Antibody substitutions against a YCII-related domain-containing protein

Target, a YCII-related domain-containing protein: MTQSFFLIQYVQTGSNALREEKRGEHIAYRKGLGEALALAGPLLDDEGRPVGSVIILAAGSKADADRLATGDPFVEAGLLALESIKPMRIAAMVPPRP

Starting antibody Fv: VH: QVQLQQPGAELVKPGASVKLSCKASGYDFEYVYFHWVKQRPGRGLEWIGRISPDSGRTAYNEKFKSKATLTVDKPSSTAYMALSSLTSADSAVYYCARTDARLIDNEDYWGQGTTLTVSS VL: QAVVTQESALTTSPGETVTLTCRSSTGLDIKLMLVNWVQEKPDHLFTGLIGGRSNRVPGVPARFSGSLIGDKAALTITGGQTEDEAIYFCALQWDALRVFGGGTKLTVL

Structure prediction before any mutation:
């Protein structure tokens, strides 16, 4: 079975205060994705404040990726709204360095 | 085609409780939020709260937290709102509306409303 | 408690462009909110026009557009028609809360 990757982008739809309050649930969600999660992080404005989120997720289909993406507790809490899901290939990846 | 069916009217006495229904059809019941909205003449629209059928989790307008209880029955695709300790101030038209967690699909689909009259 | 403010009434003419606005009292950046625009016509007929921020609901005429202008959300009707006479509500959504504006009565003369 060939596994595909999906670029998933969210827009923030809530306060940073609530985002900090719910952060633990969000981290647990990401851990639950396990090896399917290739990359995750907040999108930031020019002042370094969160304005969204991105993940790169391995899934069997776009529908499966959609289901996993909307399962984020931040979506349930009204802090993130799904903006787009696009299939992609990972051509290179270099881990961030200290 | 998305449809939200609500009963047209309910007549109840002060002090009683009522359970209003909103039957959904024409799409998956999962991945959506059901909202309840109160409209009184000259008072605009007041959001009461929402429920996620997937998790049963709710969010309420603080004003309605002790008045309204939202539930769902997934097998029947029906959302419910129970209103307690009814007074004349609860007389209004109550709508259910549906939105989605996804930005592109986050449009409102509205029921036709239930007219609740609280009267002796 | 948060208040969402809209113009109470606006008047336009067929073929003219009109912009309705929607602002919250919260101080939260409008870019961190979802904005829905809903039309109310007689017999309590509510129809969604714009969802998310600017996504037109399928079947809604192209003359309706949603945008953000400064600290406000805006609904623009380009080349308004007589059937556009209605009450228009915005709903702002953040932190799983949703607040409706007071509604704008649009008259088309």
């Amino acid at each position: 079975m060939t596994q595909s990757f999906f670029l998933i982008q969210y827009v923030q739809t809530g306060s940073n205060a609530l985002r900090e309050e719910k952060r633990g649930e969000h981290i647990a969600y990401r851990k639950g994705l396990g090896e399917a999660l290739a990359l995750a992080g907040p999108l930031l404005d020019d002042e370094g404040r969160p304005v969204g989120s991105v993940i790169i997720l391995a899934a069997g289909s776009k529908a499966d990726a959609d289901r996993l993406a909307t399962g984020d507790p931040f979506v349930e809490a009204g802090l993130l709204a799904l903006e787009s899901i696009k299939p992609m290939r990972i051509a290179a990846m270099v881990p961030p360095r200290p | 085609q998305v449809q939200l069916q609500q009963p047209g009217a309910e007549l109840v006495k002060p002090g009683a409780s009522v359970k209003l229904s909103c039957k959904a059809s024409g799409y998956d019941f999962e991945y959506v939020y059901f909202h309840w909205v109160k409209q009184r003449p000259g008072r605009g629209l007041e959001w009461i709260g929402r429920i996620s059928p997937d998790s049963g989790r709710t969010a309420y307008n603080e004003k309605f937290k002790s008045k309204a209880t939202l539930t769902v029955d997934k097998p029947s695709s029906t959302a419910y709102m129970a209103l307690s300790s009814l007074t004349s101030a609860d007389s209004a038209v109550y709508y259910c509306a549906r939105t989605d967690a996804r930005l592109i699909d986050n449009e409102d689909y509205w029921g036709q409303g239930t007219t609740l009259t609280v009267s002796s | 408690q948060a208040v969402v403010t809209q113009e109470s009434a606006l008047t336009t003419s067929p073929g003219e462009t009109v912009t309705l606005t929607c602002r919250s009292s919260t101080g939260l950046d409008i870019k961190l909110m979802l904005v829905n625009w809903v039309q109310e016509k007689p017999d309590h007929l509510f129809t969604g026009l714009i969802g998310g921020r600017s996504n037109r609901v399928p079947g809604v005429p192209a003359r309706f557009s949603g945008s953000l202008i400064g600290d406000k959300a805006a609904l623009t009707i380009t080349g308004g028609q007589t059937e556009d006479e209605a009450i228009y509500f915005c709903a702002l959504q953040w932190d799983a809360l949703r607040v409706f504006g007071g509604g704008t009565k649009l008259t088309v003369l």

Antibody residues carry the label VH or VL, unlabelled residues are the target's, and numbering is sequential along each chain. At the start, VH meets the target's helical residues Asp66, Thr70 and Glu76 and the strand residue Leu82. VL covers the strand end and loop from Gln12 to Ser15, plus Leu18. Every structure and outcome here comes from computational prediction, with nothing measured in a laboratory.

1. Q: VH Asp54 has no steady target contact, and VH Ala101 only grazes Val75, Ala81 and Leu82. Is VH D54N + VH A101K predicted to enhance binding over the starting design? A: Yes, greatly, and both substitutions are carried forward. VH Lys101 forms a salt bridge with Glu76, lies against Thr70 and Val75, and makes a backbone hydrogen bond with Leu82. VH Glu30 and VH Tyr31 also gain contacts, while VH Asn54 makes no steady one. Lysine's reach and charge probably explain the gain, though neither substitution is tested alone.

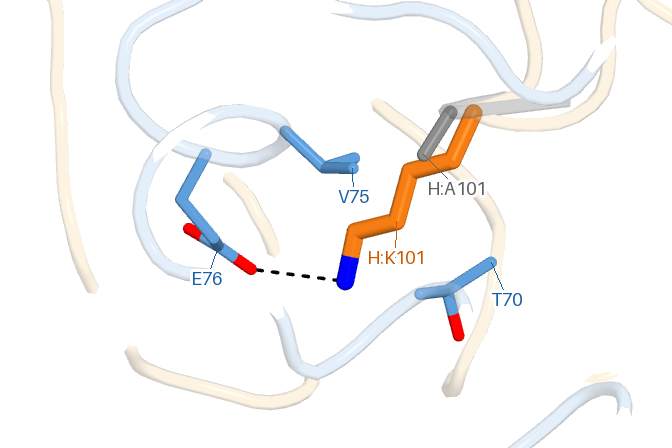
VH A101K beside Thr70, Val75 and Glu76, with the old side chain gray, the new one orange and target residues blue. Here and below, any dashes link polar atoms that lie close in one sampled model; the description keeps to bonds found in a majority of the models.

2. Q: VH Arg57 grazes Glu25 and Glu76, VL Leu32 contacts Gln12 and Gly14, and VL Leu34 rests on Thr13. VL Asp95 hydrogen-bonds to Thr13 and Ser15. Does VH R57K + VL L32Q + VL L34S + VL D95F bring stronger predicted binding than the best design so far? A: No, it weakens sharply, and no reliable complex emerges. Phenylalanine cannot make aspartate's side-chain hydrogen bonds, which may contribute.

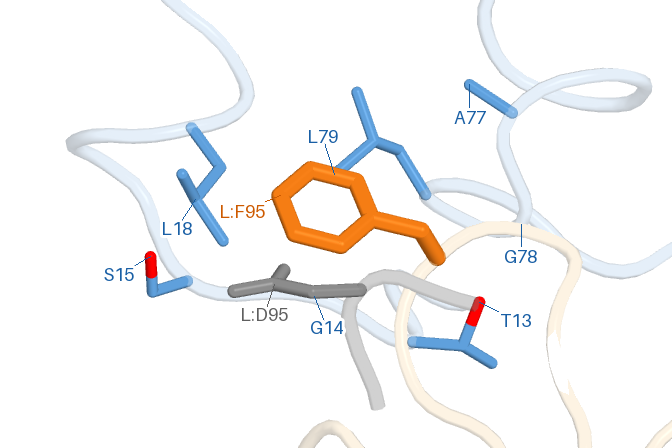
VL D95F with Thr13, Gly14, Ser15 and Leu18.

3. Q: VH Tyr33 hydrogen-bonds to the Val75 backbone, VH Ser52 to Glu76 and VL Asp95 to Ser15, while VH Arg102 lies against Leu82. Does VH Y33M + VH S52N + VH R102K + VL D95T undermine predicted binding? A: Yes, severely. The antibody cannot be placed with confidence, perhaps because several polar contacts are disturbed together.

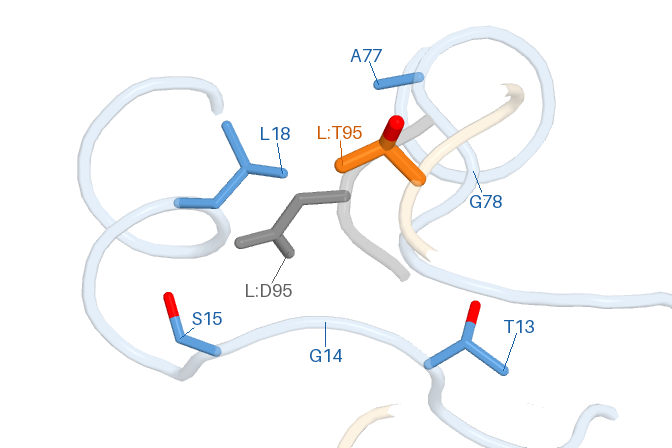
VL D95T near Thr13, Ser15 and Leu18.

4. Q: VH Leu103 and VL Leu32 make backbone hydrogen bonds with Leu82 and Gly14, respectively. VL Arg53 brushes Val11 and Gln12, and VL Trp94 brushes Thr13 and Gly14. Is VH L103M + VL L32F + VL R53M + VL W94L expected to help, hurt or be neutral? A: It hurts badly. VL Leu94 settles against Gly14, but VH Met103 and VL Phe32 lose the backbone bonds. The new side chains may shift how the loops sit.

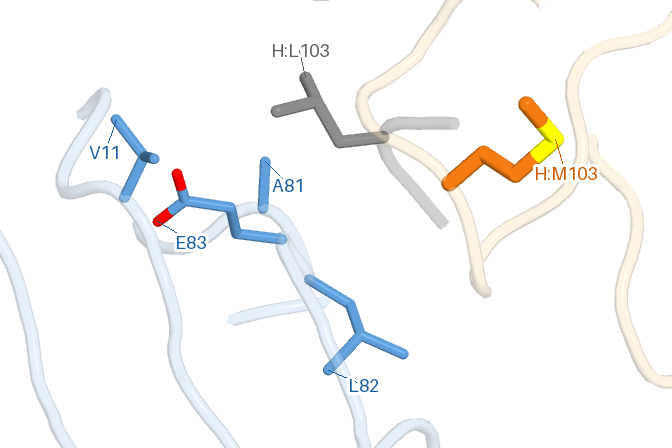
VH L103M beside Val11, Leu82 and Glu83.

5. Q: VH Arg50 hydrogen-bonds to the Glu76 backbone, VH Ile104 lacks a steady contact, and VL Leu32 and, faintly, VL Arg53 touch Gln12. Is VH R50K + VH I104L + VL L32V + VL R53I likely to reinforce the interaction? A: No, it is predicted to be much weaker. VH Lys50 and VL Val32 only skim the target, although VH Asn54 gains a bond to Glu76. Lysine keeps the charge but may lack the reach of the arginine at VH 50.

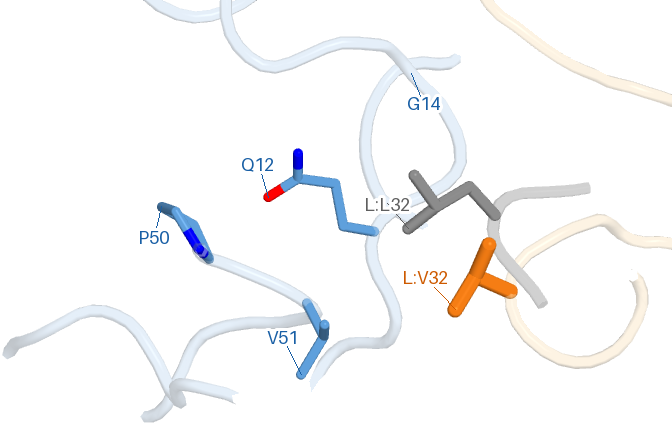
VL L32V near Gln12, Gly14, Pro50 and Val51.

6. Q: VH Ser52 and VH Ser55 hydrogen-bond to Glu76, VH Arg57 grazes it, and VH Leu103 contacts Leu82 and Glu83. VH S52H + VH S55N + VH R57Y + VH L103W: keep or toss? A: Toss, as modelled binding worsens. VH Asn55 bonds to Glu76, VH Tyr57 leans on it and VH Arg50 gains a salt bridge there, but VH His52 hardly reaches it. VH Trp103 spreads along Leu82 to Ile85, and the Leu82 backbone bond passes to VH Ile104. The added bulk seems to rearrange the fit unfavorably.

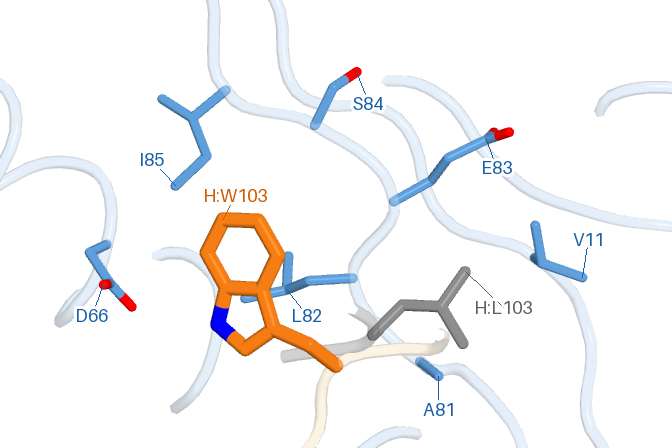
VH L103W alongside Leu82, Glu83, Ser84 and Ile85.

7. Q: VH Glu30 rests against Arg67, and VH Ser55 hydrogen-bonds to Glu76. Does the VH E30K + VH S55P variant enhance predicted binding? A: No, it reduces it, despite new hydrogen bonds elsewhere. VH Lys30 loses contact, possibly repelled by Arg67. VH Pro55 touches Glu76 but has no hydrogen to donate to it.

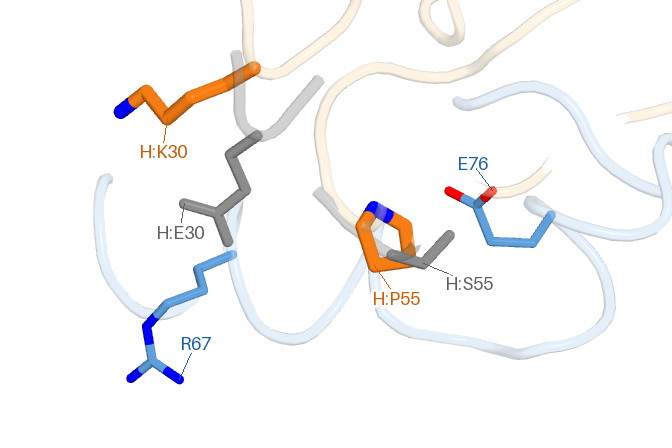
VH S55P and VH E30K with Arg67 and Glu76.

8. Q: Glu76 takes a hydrogen bond from VH Ser52 and a salt bridge from VH Lys101. Does VH S52F + VH K101R give stronger computed binding? A: No, it weakens greatly. VH Arg101 keeps the Leu82 backbone bond but pairs with Asp66, and VH Phe52 merely brushes Thr70. Both positions abandon Glu76, which suggests that a salt bridge elsewhere is a poor replacement.

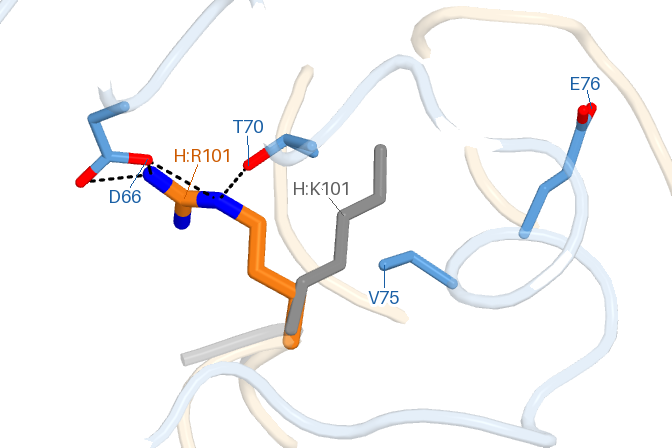
VH K101R among Asp66, Thr70, Val75 and Glu76.

9. Q: VH Ser52 bonds to Glu76, VH Arg102 touches Leu82, VL Leu32 meets Gln12 and Gly14, and VL Asp95 bonds to Ser15. Does VH S52H + VH R102H + VL L32Y + VL D95Y undermine the best design so far? A: Yes, predicted binding falls steeply. VH His102 stays on Leu82, VL Tyr32 reaches Asn16, Pro50 and Val51, and VL Tyr95 reaches Leu79. These additions apparently cannot repay the lost bonds to Ser15 and those from VH 52 and VH 55 to Glu76.

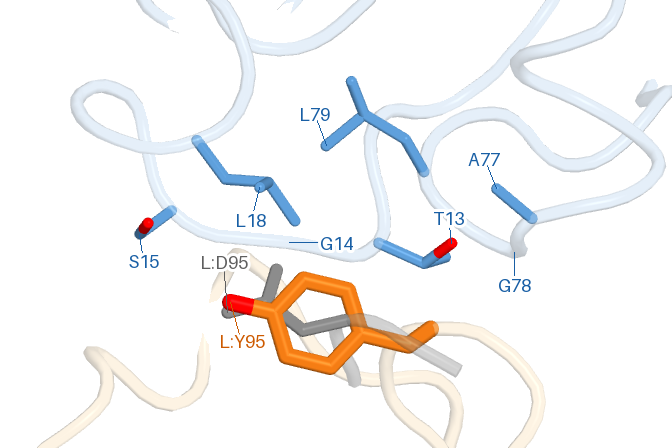
VL D95Y with Thr13, Ser15, Leu18 and Leu79.

10. Q: VH Tyr31 lies across Asp66, Arg67 and Thr70, VH Arg102 and VH Leu103 contact Leu82, and VL Arg53 skims Val11 and Gln12. How does VH Y31R + VH R102N + VH L103F + VL R53N rate: helpful, harmful or neutral? A: Very harmful, by prediction. VH Arg31 forms a salt bridge with Asp66 and VH Phe103 retains the backbone bond, but VH Asn102 scarcely meets the strand and VL Leu34 leaves Thr13. Losing tyrosine's broad contact with the helix may be part of the cost.

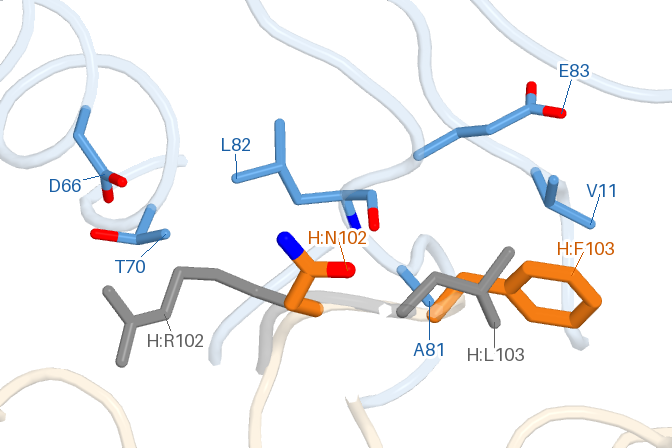
VH L103F and VH R102N near Val11, Ala81, Leu82 and Glu83.

11. Q: VH Glu30 touches Arg67, while VL Leu32 touches Gln12 and bonds to the Gly14 backbone. Is VH E30V + VL L32N likely to reinforce the interaction? A: No, predicted binding stays about the same, and the pair is not adopted. VL Asn32 loses the Gly14 bond, but VH Val30 meets Arg67 and Thr70, VH Asp28 pairs with Arg67, and VH Arg50 and VH Asn54 gain hydrogen bonds. Either the gains offset the loss or the Gly14 bond matters little.

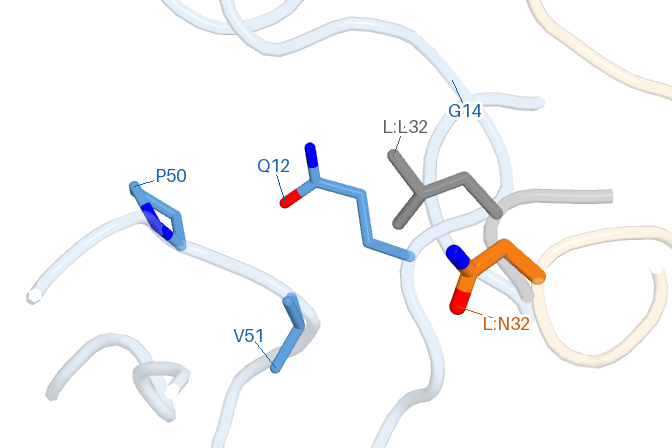
VL L32N beside Gln12 and Gly14.

12. Q: VH Arg102 and VH Leu103 contact Leu82, VL Asp95 holds Thr13 and Ser15, and VL Ala96 grazes Ala77 and Gly78. VH R102W + VH L103N + VL D95T + VL A96W: keep or toss? A: Toss, as predicted binding is far worse. No dependable arrangement is found, so crowding by the tryptophans and loss of the aspartate are only possible causes.

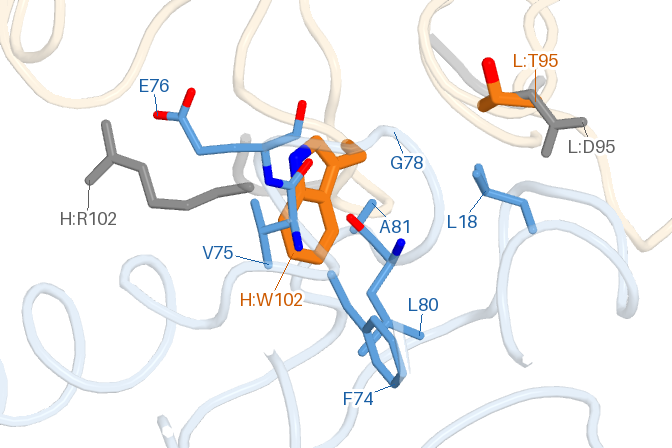
VL D95T and VH R102W, overlaid on the earlier design's pose, with Leu18, Val75, Glu76 and Ala81.

13. Q: VH Tyr31 covers Asp66, Arg67 and Thr70, VH Tyr33 bonds to Val75, VH Ser52 bonds to Glu76, and VL Ala96 brushes Ala77 and Gly78. Does VH Y31N + VH Y33F + VH S52R + VL A96V enhance modelled binding? A: No, it greatly reduces it. VL Val96 rests on Ala77, but VH Asn31 and VH Phe33 make only glancing contact. VH Arg52 gains a salt bridge with Glu76 as VH Lys101 loses its own. Competition between these positive charges and thinner helix packing are plausible causes.

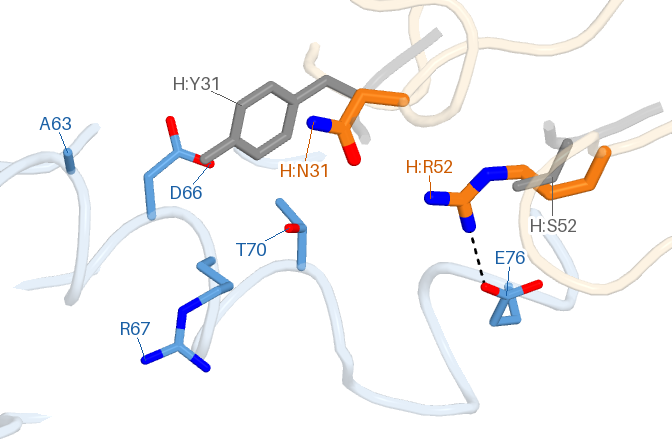
VH Y31N and VH S52R with Asp66, Arg67, Thr70 and Glu76.

14. Q: VL Leu32 contacts Gln12 and Gly14, whereas VH Pro53, VH Asp108 and VL Arg98 have no steady target partner. Does VH P53L + VH D108E + VL L32G + VL R98K bring stronger predicted binding? A: No, it becomes far weaker. VL Gly32 loses the Gly14 bond, and VH Glu30 and VH Tyr31 lose helix contacts. Removing proline and adding glycine may loosen the loops, but the contacts do not settle the cause.

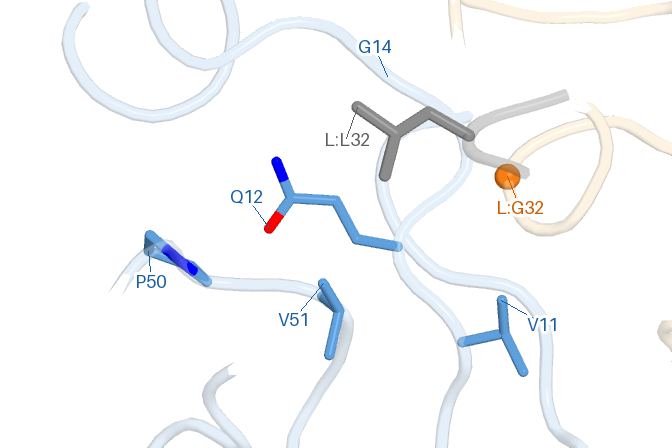
VL L32G near Val11, Gln12 and Gly14.

15. Q: VL Leu28 lightly touches Gly14 and Ser15, and VL Ser54 makes no lasting contact. Does VL L28V + VL S54T undermine the best design so far? A: Yes, computed binding declines. Neither new residue steadily meets the target, and VH Arg50 gains a bond to the Ala77 backbone. The contacts leave this decline unexplained.

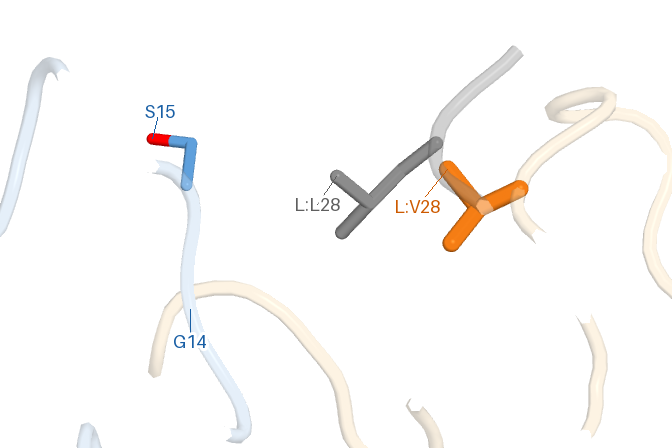
VL L28V beside Gly14 and Ser15.

16. Q: VH Glu30 touches Arg67, VH Arg102 touches Leu82, VL Arg53 grazes Val11 and Gln12, and VL Asp95 bonds to Thr13 and Ser15. Is VH E30Q + VH R102F + VL R53L + VL D95T predicted to help, hurt or be neutral? A: It hurts greatly. The antibody sits differently, with VH Phe102 against Gln9, Val11, Leu43 and Val51, and VL Thr95 at Ala77 and Gly78. The replaced residues may help set the original orientation.

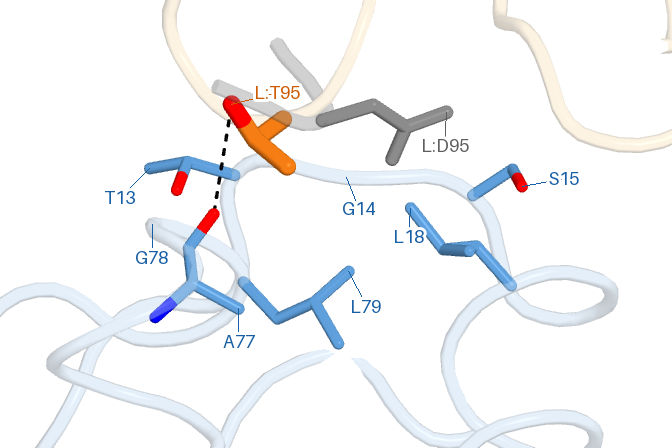
VL D95T with Thr13, Ser15, Ala77 and Gly78.

17. Q: VH Tyr33 bonds to the Val75 backbone. VH Arg57 skims Glu25 and Glu76, VL Arg53 skims Val11 and Gln12, and VL Ala96 skims Ala77 and Gly78. Is VH Y33F + VH R57N + VL R53T + VL A96G likely to reinforce the interaction? A: Yes, predicted binding improves, and all four are carried forward. VH Phe33 and VH Asn57 press against Glu76, VH Asn54 bonds to it, and VH Arg50 switches to the Ala77 backbone. VL Thr53 has no steady contact and VL Gly96 only faint ones. A snugger fit around Glu76 is the likely benefit, though no single substitution can be credited.

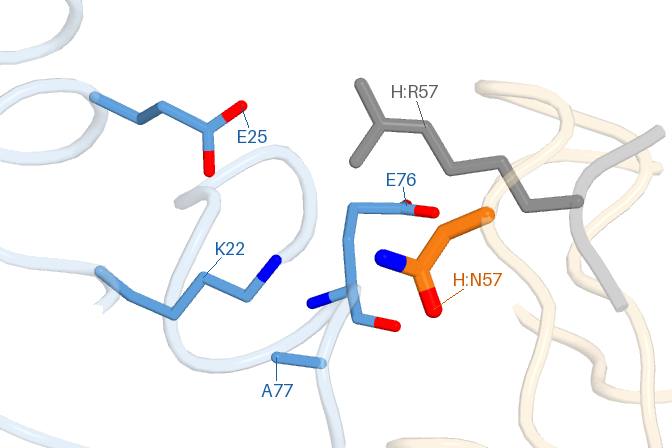
VH R57N near Lys22, Glu25, Glu76 and Ala77.

18. Q: VH Asn57 rests on Glu76, and VH Arg102 now forms a salt bridge with Asp66 while touching Leu82. VH N57Q + VH R102W: keep or toss? A: Toss, as predicted binding is much worse and the model finds no trustworthy placement. Tryptophan cannot supply the salt bridge, a plausible cost, although the longer glutamine may also interfere.

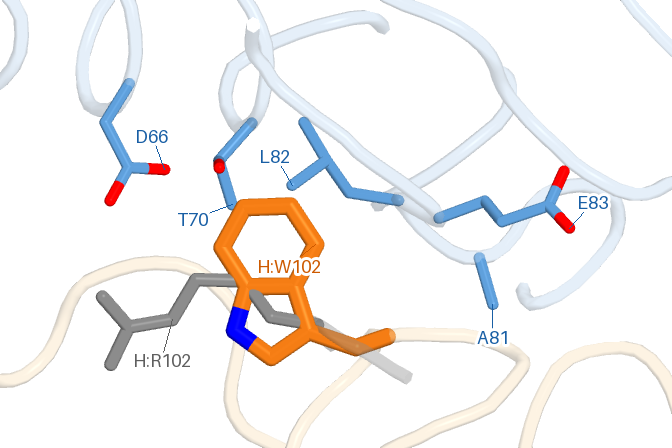
VH R102W, overlaid on the earlier design's pose, with Asp66, Thr70 and Leu82.

The best design overall is variant 17, with a confidently modelled interface and far better predicted binding than the start. It carries VH Y33F + VH D54N + VH R57N + VH A101K + VL R53T + VL A96G.

Final sequence: VH: QVQLQQPGAELVKPGASVKLSCKASGYDFEYVFFHWVKQRPGRGLEWIGRISPNSGNTAYNEKFKSKATLTVDKPSSTAYMALSSLTSADSAVYYCARTDKRLIDNEDYWGQGTTLTVSS VL: QAVVTQESALTTSPGETVTLTCRSSTGLDIKLMLVNWVQEKPDHLFTGLIGGTSNRVPGVPARFSGSLIGDKAALTITGGQTEDEAIYFCALQWDGLRVFGGGTKLTVL

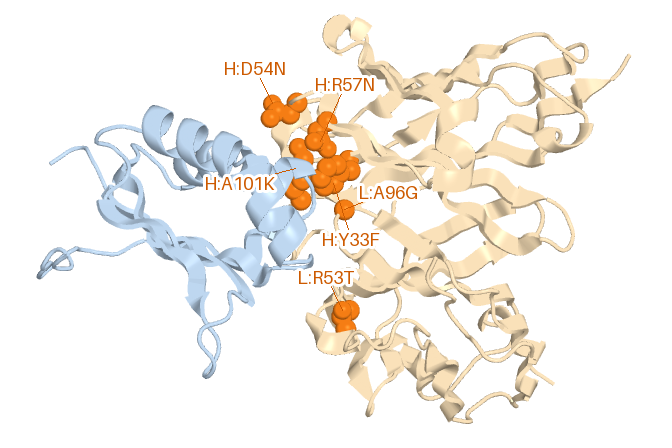
The whole final complex, with the target pale blue, the antibody pale orange and side chains that differ from the start as orange spheres.

The predictions favor a binder that surrounds Glu76. Lysine at VH 101 supplies the opposite charge, compact polar residues at VH 52, 54 and 55 donate hydrogen bonds, and VH Phe33 and VH Asn57 pack around it. Nearby, VH Arg50 bonds to the target backbone, the ring of VH Tyr31 covers the helix, and VH Arg102 pairs with Asp66. The backbones of VH Lys101 and VH Leu103 hold Leu82. At the Thr13 to Ser15 loop, the favored arrangement is a hydrogen-bonding aspartate at VL 95, supported by packing from VL Leu34 and VL Trp94.

The predictions disfavor larger residues at VH 52 and replacement of VH Tyr31, VH Arg102, VH Leu103 or VL Asp95, although each is changed only alongside other positions. They also caution against treating lysine and arginine as interchangeable, or giving up well-placed hydrogen bonds for extra aromatic bulk.